Reading substitutions in a minibinder for a phage replisome organizer domain

The target, a bacterial phage replisome organizer N-terminal domain-containing protein: MKLKTTMFDDEKIKLIQSMPEADAILVIWIRLLVLAGKTNDEGLIYIQRNMPYTEEMLATLFSKPVNVVRLALMTLQQFNMIDLNEDGLIAIENWDKHQ

The starting minibinder: DSRRRRRFFEEIFDFLFRILDRLLARFEKARRNGSKSREELISELRLILEIIEAMEEAEETFGFPGGDPRRREEFEARLERIRRRVREYLRELR

Predicted starting complex, target first:
């Protein structure tokens, strides 16, 4: 039996799309991917070493209200699309996943 | 490893195109059914444009793996076709 390894689960996306602010959450996730690419450190997202983006910085960068950014980060974390530590450091889940 | 990084980025972009197709289909269904207001339909189209802009920035940031100009041209052409459809819908709604 071949197991399909995909980074993104269609069921997960359907669940997110049923939420209020669904489209903003998805846009914010894509914007976070861009920041991870710019950081170029295996899916981590920071301005410089030991300086993560704050919610207010992300709100400014993404032109979204801070409460929408906060909701998006919480939602993306709950769906295991990102990881957050206590200092606010964001990591894209499965950036280097390999099975 | 560049091979693993290349596969990861291809999966991301394939996924993002699926999102765009799904969002556009959602818009087209809502327009046909009359189930959403004009303002709601315009808002949906603006969010699709936001996603397209983010995908273009991601492509510039990541670079297309392997430096294959044909795959880059295909990516850019698909996005441009979707953007054109969205702009036409916006014109019709105004």
């Amino acid at each position: 039996m071949k197991l399909k390894t995909t980074m993104f689960d269609d069921e997960k996306i359907k669940l997110i799309q049923s939420m209020p602010e669904a489209d903003a959450i998805l846009v914010i996730w894509i914007r976070l991917l861009v920041l991870a690419g710019k950081t170029n450190d295996e899916g981590l997202i920071y301005i410089q070493r030991n300086m993560p983006y704050t919610e207010e910085m992300l709100a400014t960068l993404f032109s979204k209200p801070v409460n929408v950014v906060r909701l998006a980060l919480m939602t993306l974390q709950q769906f295991n699309m990102i990881d957050l530590n206590e200092d606010g450091l964001i990591a894209i889940e499965n950036w280097d996943k390999h099975q | 490893d560049s091979r693993r990084r290349r596969r990861f980025f291809e999966e991301i972009f394939d996924f993002l195109f699926r999102i765009l197709d799904r969002l556009l289909a959602r818009f087209e269904k809502a327009r046909r059914n009359g189930s959403k207001s004009r303002e709601e339909l315009i808002s949906e189209l603006r969010l699709i444009l936001e996603i397209i802009e983010a995908m273009e920035e991601a492509e510039e940031t990541f670079g297309f793996p392997g430096g294959d100009p044909r795959r880059r041209e295909e990516f850019e052409a698909r996005l441009e076709r979707i953007r054109r459809r969205v702009r036409e819908y916006l014109r019709e709604l105004r």

The site is a largely helical surface where target Phe8, Ile13, Val27, Ile30, Leu33, Val34 and Trp95 offer hydrophobic packing, and target Asp10, Asp23, Arg31, Lys38 and Lys64 offer charge. The binder meets it with its first and second helices. All structures and binding outcomes here are computed predictions, not assay results. Each variant is made from, and compared with, the current lead, initially the starting design. Substitutions are always in the binder.

Q: Do Phe15 to Asn and Glu50 to Asp make this a weaker binder?

A: Yes, it is predicted to be weaker. In the first helix, Phe15 rests against target Phe8, Ile13 and Trp29, whereas the small, polar Asn reaches only Phe8. In the second, Asp50 keeps the contacts with target Val27 and Lys64 and adds a salt bridge to Arg31. Lost hydrophobic packing may be the cost, though neither substitution is isolated.

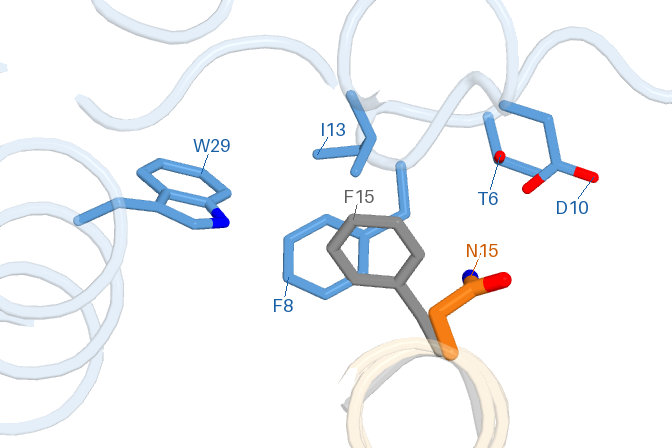
Binder Phe15 to Asn near target Phe8, Ile13 and Trp29, with the old side chain gray, the new one orange and target residues blue. Only one of the repeated predictions is pictured each time, with dashes for its possible hydrogen bonds; the description keeps to bonds found in a majority of the models.

Q: Briefly: Phe9 to Trp plus Arg26 to Gln, and binding?

A: The pair is predicted to impair it. Both sit in the first helix. Trp9 gives up the packing on target Trp95 and only grazes Leu33, Val34 and Gly37, while uncharged Gln26 loses the salt bridge to target Asp23. The second helix also sheds contacts with target Ile30, Val34 and Gly37, perhaps crowded by the larger ring.

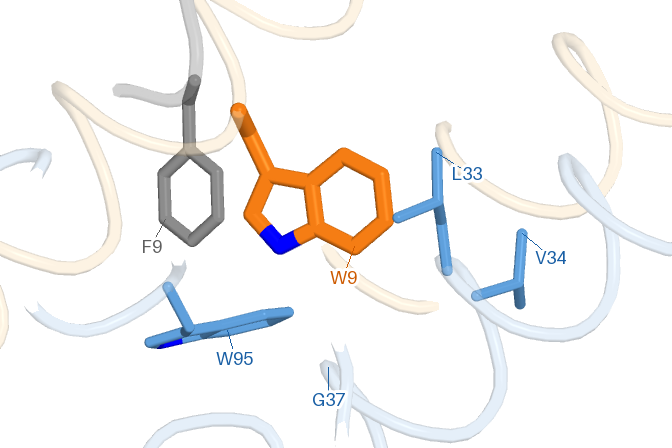
Binder Phe9 to Trp near target Leu33, Val34, Gly37 and Trp95.

Q: Is Phe9 to Leu a neutral change as far as binding goes?

A: Yes, about neutral in the prediction. Leu9 leaves target Trp95 and finds no lasting partner, while binder Glu50 gains a salt bridge to target Arg31. The ring at position 9 appears dispensable.

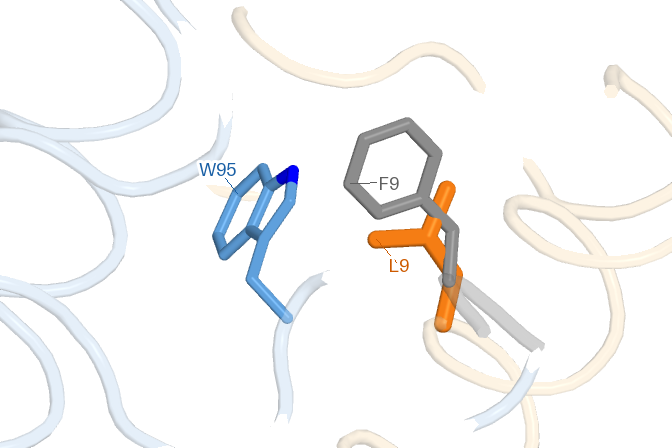
Binder Phe9 to Leu near target Trp95.

Q: Does the Leu47 to Ser variant bind less well than the current lead?

A: No, it is predicted to bind better, and becomes the current lead. Both side chains lie against target Asp23 from the second helix, and a small hydroxyl plausibly suits that carboxylate better than a greasy group does. Elsewhere, binder Arg18 gains packing on target Ile13, and binder Ile51 loosens from target Ile30.

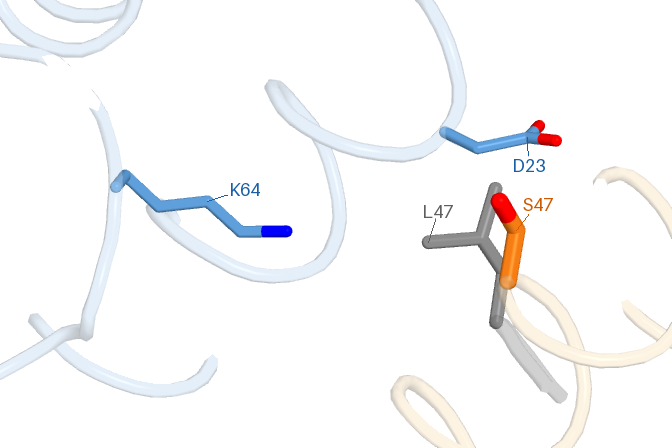
Binder Leu47 to Ser near target Asp23 and Lys64.

Q: Do Arg5 to Val and Glu57 to Tyr weaken the binder?

A: Yes, weaker binding is expected. First-helix position 5 has no stable target contact either way. In the second helix, Glu57 forms salt bridges with target Arg31 and Lys38. Tyr keeps the packing on target Val34 but offers only a hydrogen bond to Lys38, so the missing negative charge is the likelier cause.

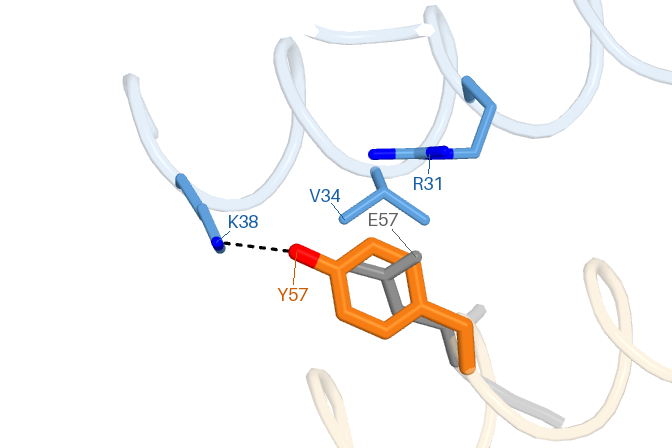
Binder Glu57 to Tyr near target Arg31, Val34 and Lys38.

Q: Briefly: Phe8 to Leu plus Phe15 to Thr, and binding?

A: Little effect is predicted. In the first helix, Leu8 trades target Asn94 and Trp95 for Met7. Thr15 keeps target Phe8 but loses Ile13, Trp29 and Met81. The contacts do not explain why so much lost packing is tolerated, but neither ring seems essential.

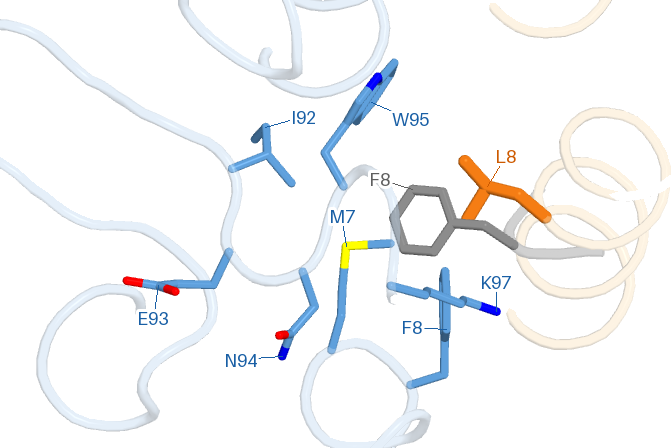
Binder Phe8 to Leu near target Met7, Asn94 and Trp95.

Q: Are Phe9 to Val and Arg22 to Lys neutral together?

A: Yes, roughly neutral as modelled. Val9, like Leu before it, lets go of target Trp95. Farther along the first helix, Arg22 lies against target Ile13, Lys14 and Gln17, while the shorter Lys keeps the charge but touches only Ile13. Binder Arg4 gains a salt bridge to target Asp96, possibly offsetting the losses.

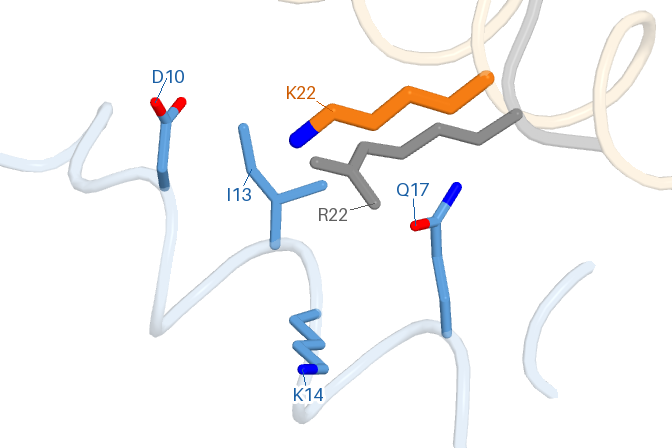
Binder Arg22 to Lys near target Ile13, Lys14 and Gln17.

Q: Does the variant with Ile51 to Phe and Glu59 to Leu bind less well than the current lead?

A: No, it is predicted to bind better, and both second-helix substitutions are carried forward. Ile51 only brushes the target, whereas Phe settles onto target Leu26, Val27 and Ile30. Position 59 makes no lasting target contact before or after. Filling that hydrophobic patch probably explains the gain, although Leu59 could contribute indirectly.

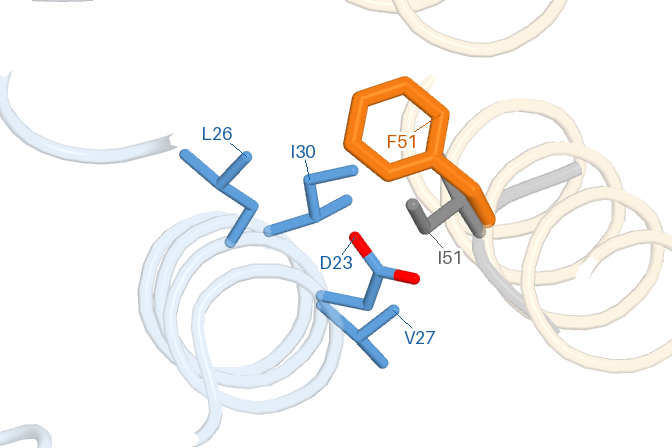
Binder Ile51 to Phe near target Leu26, Val27 and Ile30.

Q: Do Asp1 to Ser and Thr61 to Leu make this a weaker binder?

A: No, predicted binding is essentially unchanged. Position 1, in the terminal loop, has no regular target partner. In the second helix, Leu61 keeps Thr's contacts with target Val34 and Gly37 and adds Lys38, while binder Arg22 slips off target Gln17.

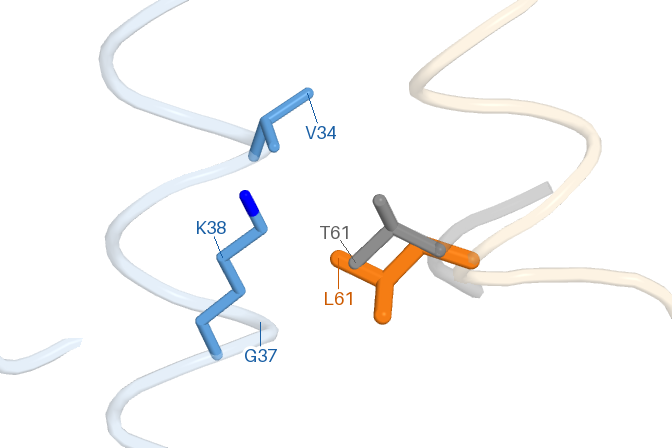
Binder Thr61 to Leu near target Val34, Gly37 and Lys38.

Q: Briefly: Arg5 to Lys plus Ile12 to Met, and binding?

A: They are predicted to improve it, and both first-helix substitutions join the current lead. Lys5 just reaches target Gln99, where Arg had no firm contact. Met12 keeps target Phe8 but loses Leu33. Binder Phe15 gains target Asp9 and Asp10, and binder Arg22 hydrogen-bonds to target Gln17, while some packing on target Trp29, Asn94 and Trp95 disappears. Flexible Met may let the helix settle differently, but the contacts give no clear explanation.

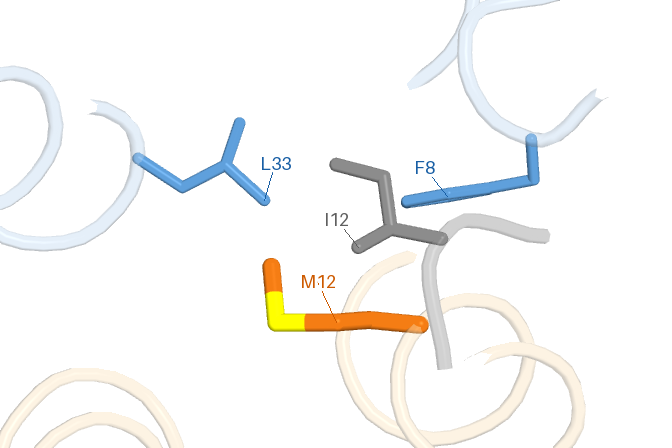
Binder Ile12 to Met near target Phe8 and Leu33.

Q: Are Phe15 to His and Glu50 to Asp neutral as far as binding goes?

A: Yes, about neutral by computation. His15 retains target Phe8, Asp10 and Trp29, losing Asp9 and Ile13. Asp50 again adds a salt bridge to target Arg31, while binder Arg18 loses its bridge to target Asp10. His may preserve more useful packing than Asn did, but the lead has since changed, and Thr was tolerated without a ring.

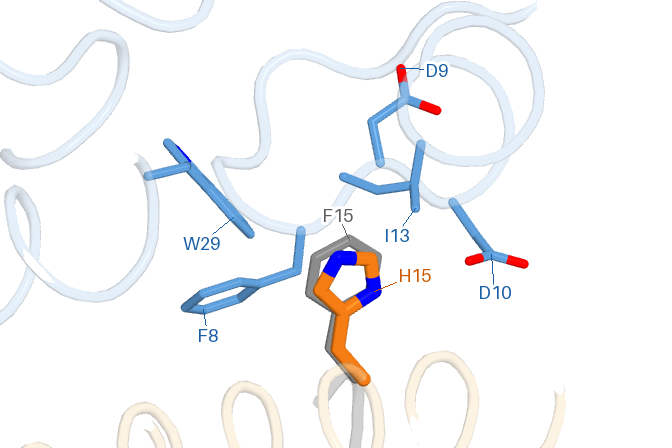
Binder Phe15 to His near target Phe8, Asp10, Ile13 and Trp29.

Q: Does the variant with Phe8 to Asp and Ala54 to Asn bind less well than the current lead?

A: Yes, far less well in the prediction. Binder Phe8 nestles among target Met7, Phe8, Trp95 and His98. Asp abandons that packing and puts a negative charge near target Asp96, where repulsion is likely. In the second helix, Asn54 still touches target Ile30 and Arg31, but brings polar bulk to a close contact. Either could be responsible.

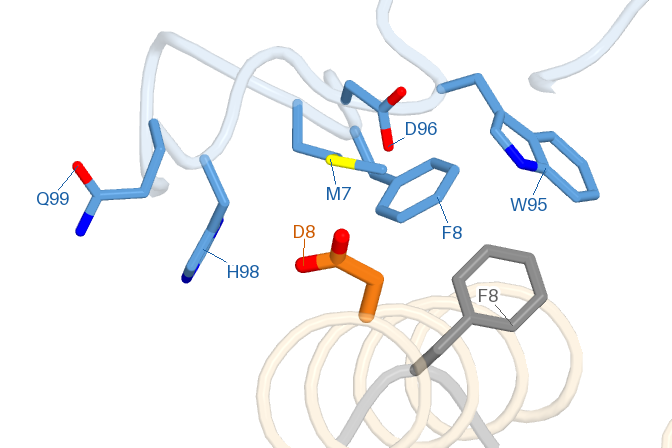
Binder Phe8 to Asp near target Met7, Phe8, Trp95, Asp96 and His98.

Q: Do Arg18 to Lys and Ile19 to Asn weaken the binder?

A: No, modelled binding stays about the same. In the first helix, Lys18 preserves the salt bridge to target Asp10, suggesting either positive residue serves. Asn19 turns packing on target Ile13 into a glancing contact. Other losses, including the bridge from binder Glu57 to target Lys38, carry no evident cost.

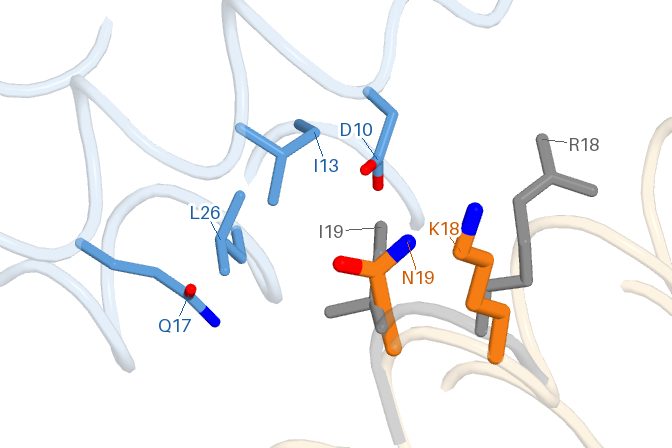
Binder Ile19 to Asn and Arg18 to Lys near target Asp10, Ile13 and Gln17.

Q: Briefly: Met12 to Phe plus Ala54 to Trp, and binding?

A: They are predicted to impair it severely. No reliable bound arrangement emerges, so new contacts cannot be read. In the current lead, Met12 touches target Phe8, and Ala54 sits against target Ile30 and Arg31. Trp plausibly overfills a space that suits a methyl group, though Phe12 may share the blame.

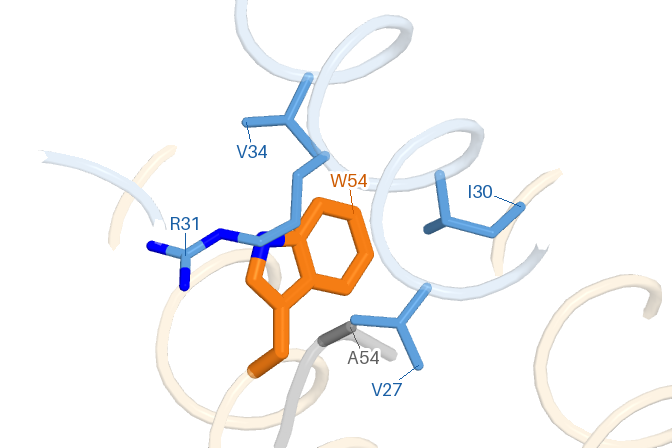
Binder Ala54 to Trp near target Val27, Ile30, Arg31 and Val34.

Q: Is Arg4 to Trp a neutral change?

A: Yes, it is expected to be about neutral. Near the start of the first helix, Arg4 skims target His98 and Gln99, while Trp lies against Gln99. Packing on this polar edge seems to add little.

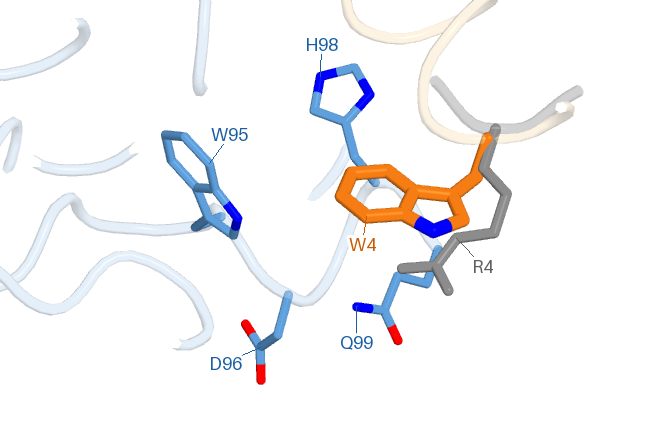
Binder Arg4 to Trp near target His98 and Gln99.

Q: Does the variant with Arg22 to Thr and Ala58 to Asp bind less well than the current lead?

A: Yes, predicted binding is far poorer, and the model cannot place the binder with confidence. Thr is probably too short to reproduce Arg22's packing on target Lys14 and hydrogen bond to Gln17. Second-helix Ala58 lightly touches target Ile30 and Val34, so Asp there could bury a charge against hydrophobic surface. The two effects cannot be separated.

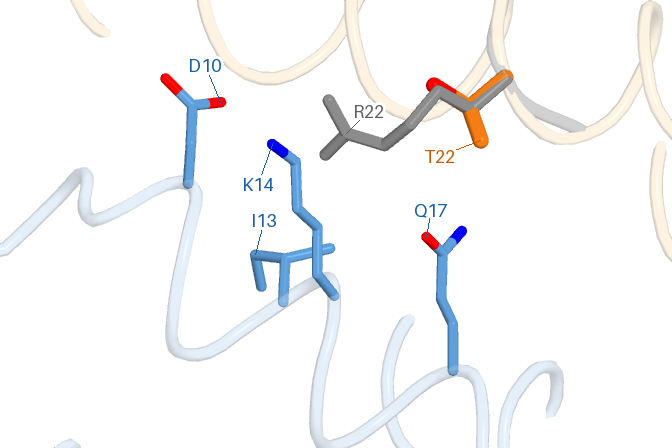
Binder Arg22 to Thr, laid onto the earlier design's pose, near target Lys14 and Gln17.

Q: Do Glu50 to Asp and Ala54 to Tyr make this a weaker binder?

A: Yes, it is predicted to be much weaker. Tyr54 adds packing on target Val27 and a hydrogen bond to Arg31, but binder Glu57 loses its bridge to that arginine and binder Phe62 leaves target Val34. Asp50 loses the bridge to target Lys64. Because Asp50 was tolerated alongside His15, bulk at position 54 is the stronger suspect.

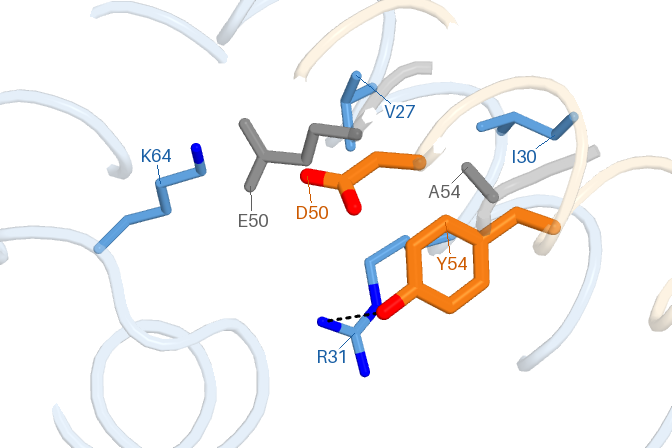
Binder Ala54 to Tyr and Glu50 to Asp near target Val27, Ile30, Arg31 and Lys64.

The best design overall carries Arg5 to Lys, Ile12 to Met, Leu47 to Ser, Ile51 to Phe and Glu59 to Leu. It is predicted to bind far better than the start, with a confidently modelled interface.

Its sequence: DSRRKRRFFEEMFDFLFRILDRLLARFEKARRNGSKSREELISELRSILEFIEAMEEALETFGFPGGDPRRREEFEARLERIRRRVREYLRELR

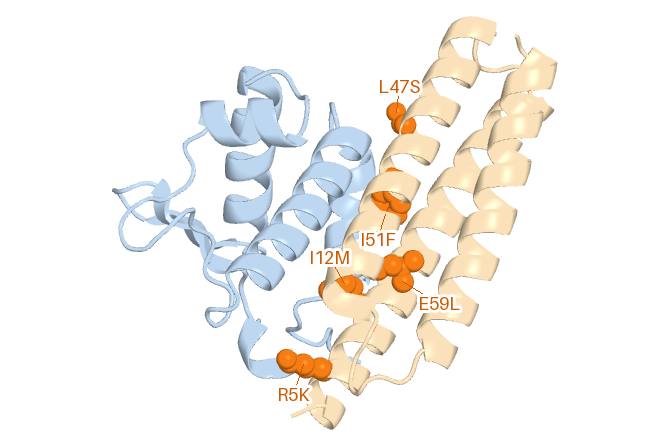
The final complex, with the target pale blue, the binder pale orange and side chains that differ from the start as orange spheres.

The predictions favor a second helix fitted closely to the target: small, polar Ser47 beside target Asp23, aromatic Phe51 on target Leu26, Val27 and Ile30, and acidic Glu57 between target Arg31 and Lys38. They favor Ala at binder positions 54 and 58, since every variant that enlarges either fares far worse, though always with a second substitution. Binder Phe62 covers target Leu33, Val34 and Trp95, and binder Glu50 pairs with target Lys64.

On the first helix, the favored design has hydrophobic residues at positions 8, 12 and 15 around target Phe8, positive residues at 18 and 26 facing target Asp10 and Asp23, and a long side chain at 22 reaching target Gln17. Binder positions 4, 9, 19 and 61 allow some variation. The predictions argue against bulk at 54, negative charge at 8 or 58, and removing the charge at 57.